# A nanobody at the helical face of a CARD protein

A largely helical surface that mixes aromatic rings with acidic and basic side chains poses a double problem: a binder must cover the nonpolar groups without leaving nearby polar ones short of partners. The target here, a CARD domain-containing protein from Cyprininae, presents such a surface to a nanobody. Every structure and outcome described is computed; none is measured.

Target sequence: VNKNQGKKDLKIQKYVEFVDTHYEALLQRVTSVMPITDKLYESKKLTWEAYSKITKATSKKTQMRELLNAVKSGGPAVKSAFYEVLQEIEPDVIQELEGKARLGKQIKKAIYLNLMHFQL

Starting nanobody: QVQLQESGGGLVQAGGSLRLSCAASGHTISDYSVGWFRQAPGKEREFVGAISRYGGDTSYADSVKDRFTISRDNAKNTVYLEMNNLKPEDTAVYYCAASRFMLGFLRKPEFYMYWGQGTQVTVSS

Predicted structure:
Amino acid sequence: VNKNQGKKDLKIQKYVEFVDTHYEALLQRVTSVMPITDKLYESKKLTWEAYSKITKATSKKTQMRELLNAVKSGGPAVKSAFYEVLQEIEPDVIQELEGKARLGKQIKKAIYLNLMHFQL
Amino acid sequence: QVQLQESGGGLVQAGGSLRLSCAASGHTISDYSVGWFRQAPGKEREFVGAISRYGGDTSYADSVKDRFTISRDNAKNTVYLEMNNLKPEDTAVYYCAASRFMLGFLRKPEFYMYWGQGTQVTVSS
């Protein structure tokens, strides 16, 4: 069993889950849509057709929707590249989305513990 | 529906300087790359230089490199072409144009969606 291949597979799965989990939040929060798109195209993660379609869209919301559609269609390698580029360009978006997920789990745990406290 | 208007052209002596302006209306120019092209009588329109969307990365034709500078002023919604050490060969109608594409595509006029009307620059010897 190749340990390096196993670690690579787990890392790819984490990045795929991030994009799929946070699709709507990414649509709303990402502002640097075209810098991200440029880097993905330069690294050959987007086809010319996808790049051109994103570039020609008339609003940032539509550009982001087209970008995310292309990322979802591109599969795990493209989703992983998207995560890495997003972390480079807008790290605060990733930090906030991953931080909110941890806070949500902490709040649910606190609510559960309060419910147990009130039982006799 | 970006509208572009060039200004600042005119007659200048060889070795002189001019600054052209490309004022945009209808949309914010900072979301666009802007290119300058020129066309002399009887010649094809040629690329002069371009400035990328979002910032200040630039690219220039070899014939104008180190003499011409492109800059943007997003507060005035305007892009400038500063031309120094002008030569008679620089005589042409100068056009600004706007593109949604990144810098690497900007040498080709087919990647520009909006064009100005042009301004005449004449360099006398």

Numbering runs sequentially along each chain and follows no antibody scheme. Each mutant is built from, and compared with, the best design so far, called the template.

## The CDR2 and CDR3 contacts

The first mutant combines R100D and F101Q in CDR3. The binder's Arg100 hydrogen-bonds to the backbone of target Ala57, while Phe101 lies against target Trp48, Tyr51, Thr55 and Lys56. Predicted affinity falls, and no reliable binding pose emerges. Reversing a charge and replacing a ring with an amide could each be costly, but their effects cannot be separated.

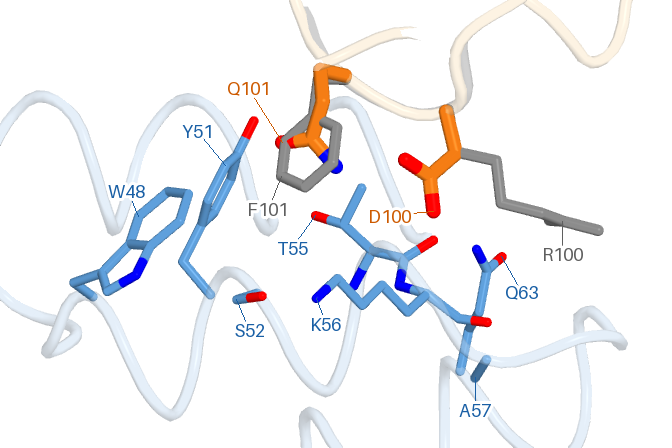
R100D and F101Q, laid onto the template's pose near target Trp48, Tyr51 and Ala57, with old side chains gray, new ones orange and target residues blue. Throughout, dashed lines are the polar contacts of just the one model drawn; the text follows the consensus of the predictions, so the two can differ.

R53S and M102K alter both loops. Arg53 in CDR2 touches target Met34 and forms a salt bridge with Asp38; Met102 in CDR3 rests among target Asp38, Tyr41, Glu42 and Tyr51. The result is a fall in predicted affinity, with the nanobody's placement uncertain. Serine cannot form the salt bridge, and lysine may be hard to bury beside the tyrosines despite the nearby acids.

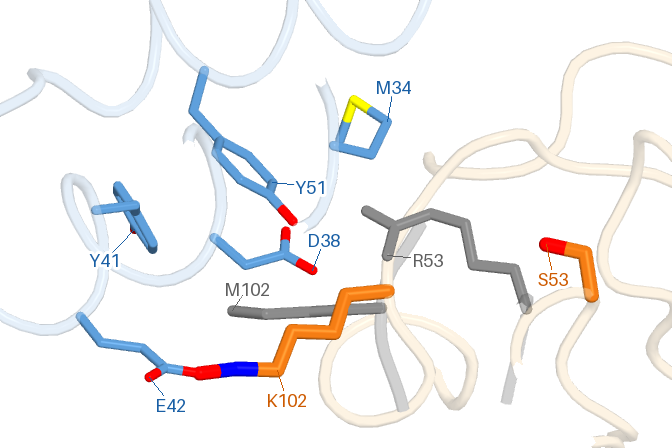
R53S and M102K with target Met34, Asp38, Tyr41, Glu42 and Tyr51.

R53Q comes paired with Y54V. These edits replace the arginine that bridges to target Asp38 and the tyrosine that covers target Met34 and Pro35. Predicted affinity drops, and the complex cannot be modelled with confidence. Lost charge or lost aromatic surface could be responsible.

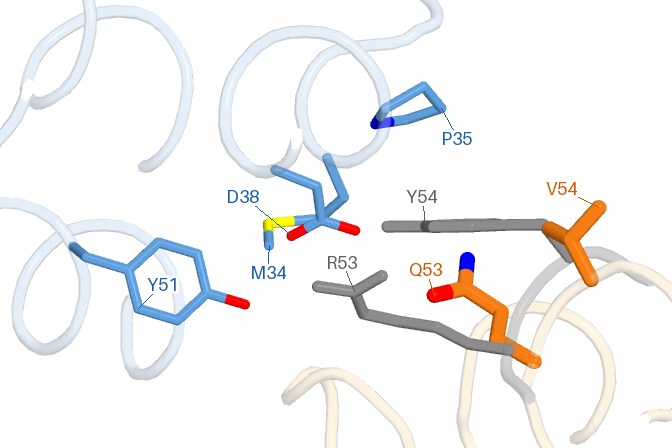
R53Q and Y54V beside target Met34, Pro35 and Asp38.

## CDR3 and the surrounding helices

F101Y and F105W change two binder rings that both contact target Trp48 and Tyr51, with Phe105 also reaching Tyr41. This mutant lowers predicted affinity and has no dependable pose. Both replacements add bulk and a polar group, which the aromatic patch may accommodate poorly.

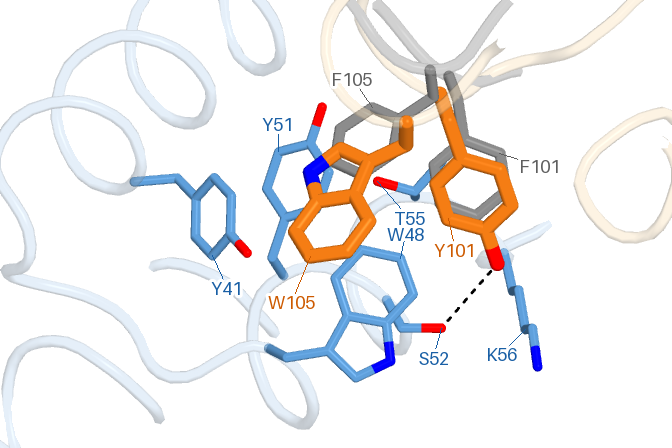
F101Y and F105W with target Tyr41, Trp48 and Tyr51.

M102L replaces only the methionine lodged among target Asp38, Tyr41, Glu42 and Tyr51. Predicted affinity falls, and the binding mode is left unresolved. Leucine is hydrophobic too, so its branched, less adaptable shape may be the difficulty, at least in this template.

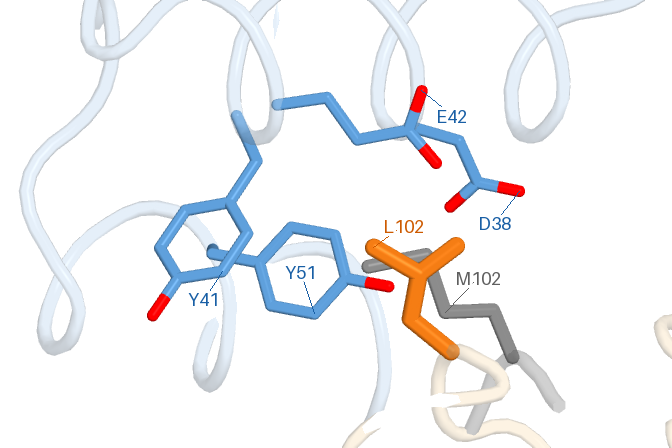
M102L among target Asp38, Tyr41, Glu42 and Tyr51.

R100H puts an imidazole in place of the arginine bonded to the target's Ala57 backbone. Down goes the predicted affinity, with no trustworthy pose to inspect. A short, rigid ring may be unable to present its polar atoms where a flexible chain can.

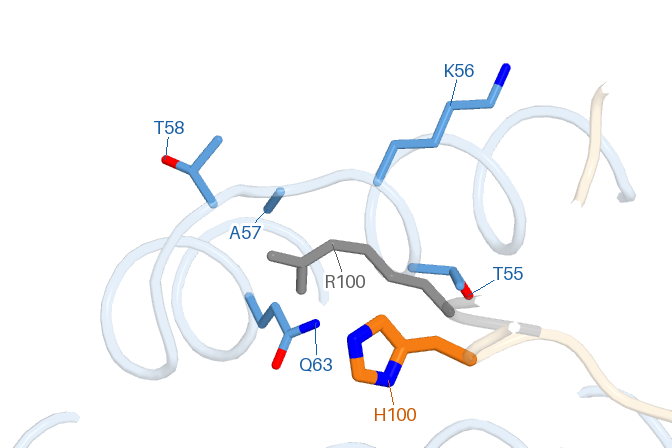
R100H near target Lys56, Ala57 and Gln63.

R53K and R100E exchange both arginines, the partners of target Asp38 and Ala57 respectively. Predicted affinity declines, and the model settles on no convincing arrangement. Lysine keeps the charge but changes its geometry, while glutamate cannot donate a hydrogen bond; either might matter.

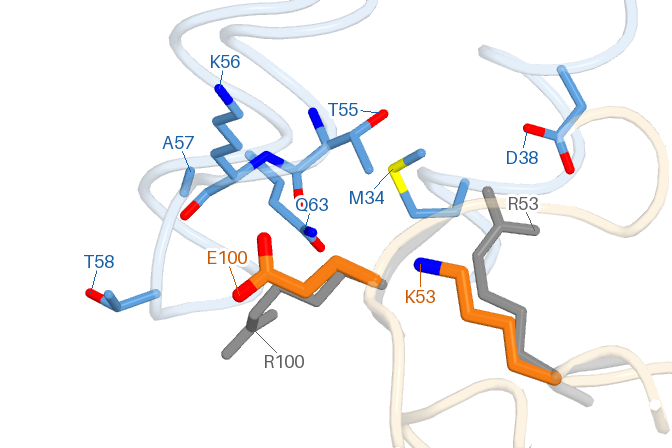
R53K and R100E, laid onto the template's pose, with target Met34, Asp38, Ala57 and Gln63.

F105Y adds a hydroxyl to the ring nestled against target Tyr41, Trp48 and Tyr51. The mutant loses predicted affinity and lacks a credible pose. The hydroxyl may crowd the patch or be stripped of water without finding a partner.

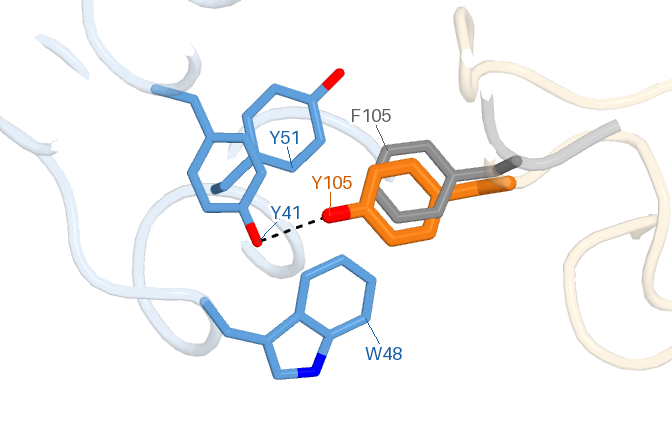
F105Y beside target Tyr41, Trp48 and Tyr51.

With R100Y, a phenol replaces the arginine that reaches target Ala57. Predicted affinity falls, and the docking is again uncertain. Like histidine, tyrosine may be too rigid for this position.

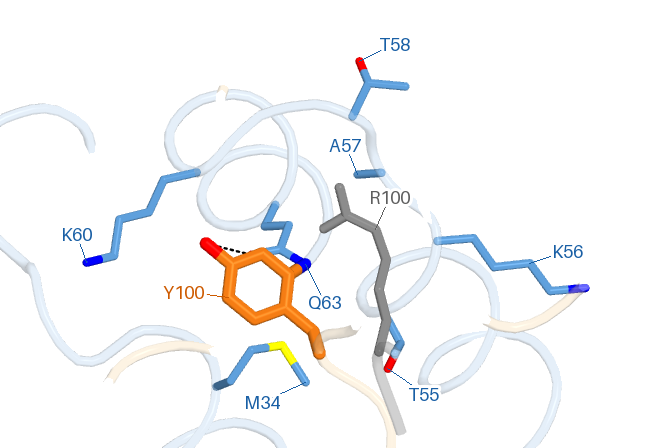
R100Y near target Ala57, Lys60 and Gln63.

F101V substitutes a small branched side chain for the ring spanning target Trp48, Tyr51, Thr55 and Lys56. Predicted affinity is lower, and no firm pose is found. Valine probably covers too little of this stretch of helix, suggesting that hydrophobicity alone is insufficient.

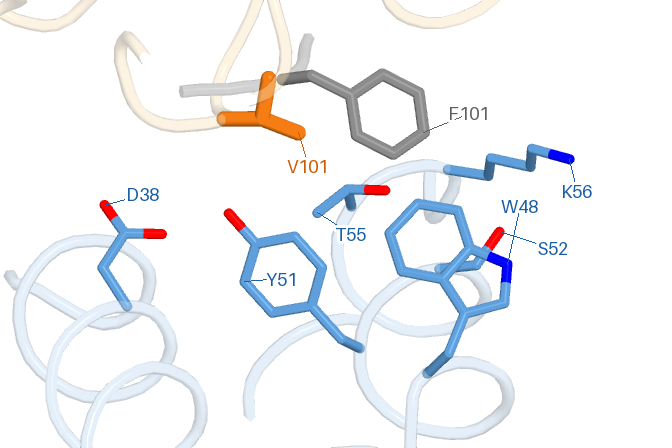
F101V with target Trp48, Tyr51, Thr55 and Lys56.

R100Q offers a neutral amide in place of the arginine hydrogen-bonded to target Ala57. Predicted affinity rises, and this mutant becomes the template. Gln100 hydrogen-bonds to target Gln63 instead, and the backbone of binder Met102 gains a hydrogen bond to target Tyr51. A flexible, uncharged chain that can both donate and accept hydrogen bonds may seat the loop better than the charged or ring-bearing alternatives.

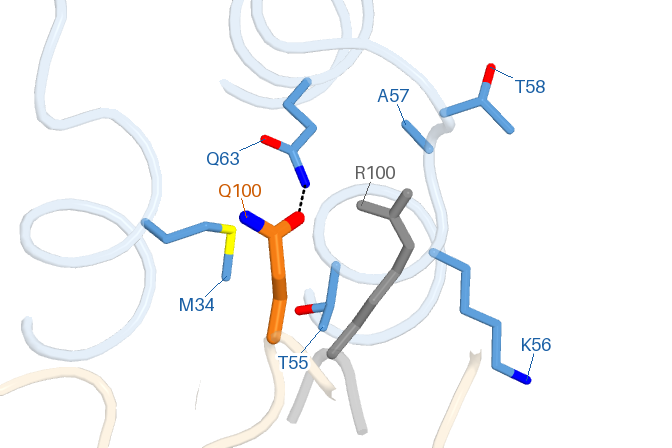
R100Q near target Ala57 and Gln63.

## The Asp38 and Lys60 regions

Y54H is made on the template carrying Gln100. Here the binder's Tyr54 touches target Pro35 and Asp38, and hydrogen-bonds to both Asp38 and the Met34 backbone. The edit raises predicted affinity and is carried forward. His54 makes no persistent contact with the target, so the contacts do not explain the gain.

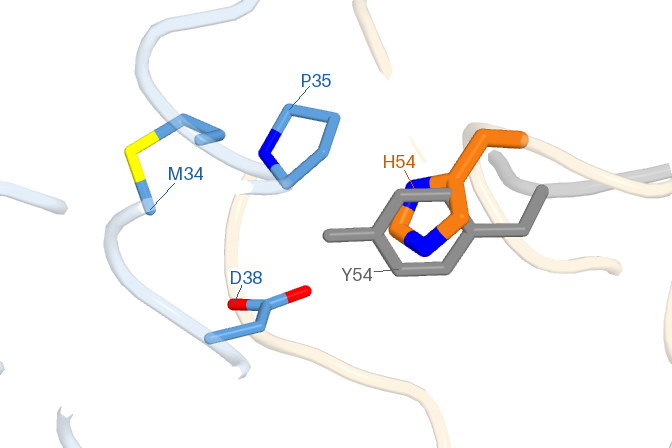
Y54H beside target Met34, Pro35 and Asp38.

R53K, now on its own, replaces the arginine that lies along target Met34 and pairs with Asp38. Predicted affinity falls steeply. Lys53 keeps the salt bridge but gives up Met34, which binder Gln100 now touches. A salt bridge that the template makes between binder Asp31 and target Lys60 also disappears. Positive charge seems not to suffice: arginine's broad, flat guanidinium group may help orient the whole nanobody.

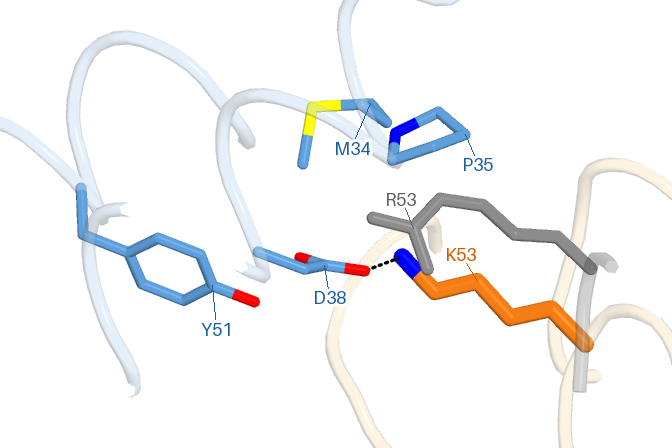
R53K with target Met34, Pro35 and Asp38.

D31L, in CDR1, exchanges the acidic partner of target Lys60 for a hydrocarbon side chain. A fall in predicted affinity follows. Leu31 finds no lasting contact, so the likely cost is an ion pair lost with nothing to replace it.

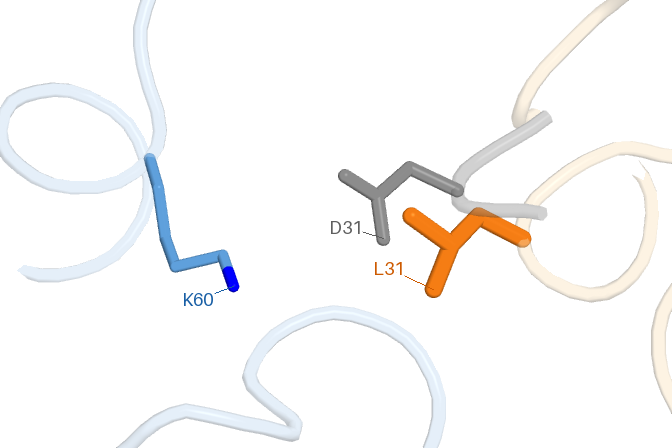
D31L beside target Lys60.

## Trp48 and the rim of the interface

G104Q and F111L arrive together in CDR3. Gly104 has no stable contact with the target, whereas Phe111 leans on target Trp48. Predicted affinity climbs, and both edits join the template. Leu111 still meets Trp48, and Gln104 remains without a regular partner. Glutamine might restrict the loop's flexibility, or leucine might fit the indole better, but neither edit can be credited separately.

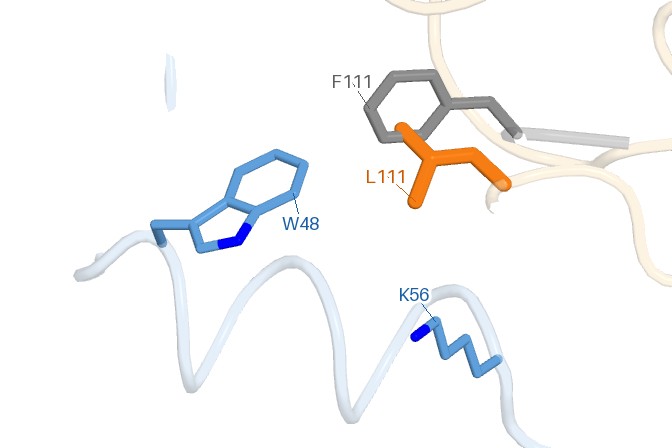
F111L near target Trp48 and Lys56.

H54Y and M102L are then combined. His54 has no persistent target contact; Met102 sits among target Asp38, Tyr41, Glu42 and Tyr51, with its backbone bonded to Tyr51. Predicted affinity holds about level, and the template stands. Tyr54 touches and hydrogen-bonds to Asp38, while Leu102 keeps the methionine's contacts except Tyr41. The bridge from binder Asp31 to target Lys60 is lost. Gains and losses may cancel, and since the residues introduced here each fared worse earlier, their effects probably depend on context.

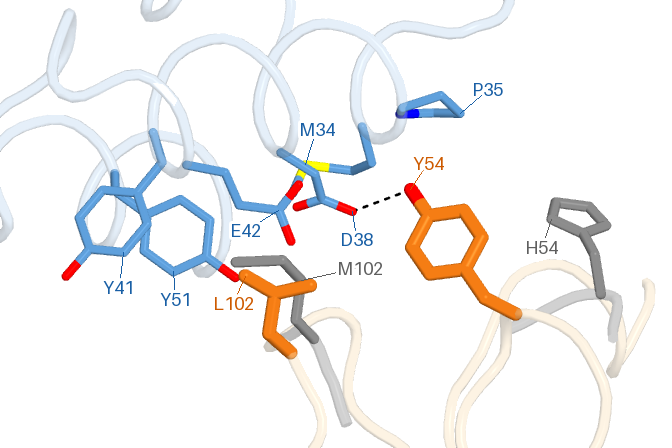
H54Y and M102L with target Met34, Asp38, Tyr41, Glu42 and Tyr51.

T28S removes a methyl group from a CDR1 residue with no regular target contact. Predicted affinity is essentially unchanged, and the edit is not kept. Ser28 also stays clear of the target, as fits a peripheral position. Binder Met113 gains a contact with target Lys56, to no evident benefit.

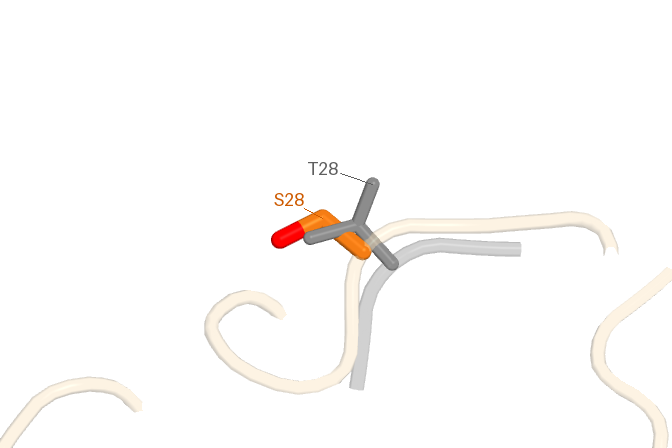
T28S, with no target residue close enough to be drawn.

## The interface as a whole

The best design carries Y54H, R100Q, G104Q and F111L. Its predicted affinity is far above that of the starting nanobody, and its interface is modelled with confidence.

Final nanobody: QVQLQESGGGLVQAGGSLRLSCAASGHTISDYSVGWFRQAPGKEREFVGAISRHGGDTSYADSVKDRFTISRDNAKNTVYLEMNNLKPEDTAVYYCAASQFMLQFLRKPELYMYWGQGTQVTVSS

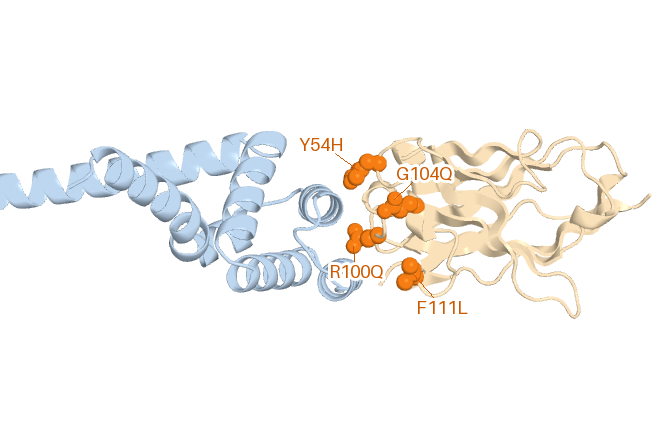
The final complex, with the target pale blue, the binder pale orange and the side chains that differ from the start as orange spheres.

The predictions favor a hydrophobic CDR3 center over the target's Tyr41, Trp48 and Tyr51. Binder positions 101 and 105 do best with phenylalanine; shrinking the former or adding a hydroxyl to the latter is disfavored. Methionine is the safer choice at 102, although leucine appears tolerable in some settings. Leucine at 111 serves against Trp48, tested only alongside glutamine at 104.

Around this center, the predictions favor specific polar partners: arginine at 53 for target Asp38 and Met34, aspartate at 31 for target Lys60, and glutamine at 100 for target Gln63. Histidine is favored at 54 without any lasting contact. The substitutions to avoid are lysine at 53, a nonpolar residue such as leucine at 31, and rings at 100, where acids also look unpromising, though they appear only in paired edits.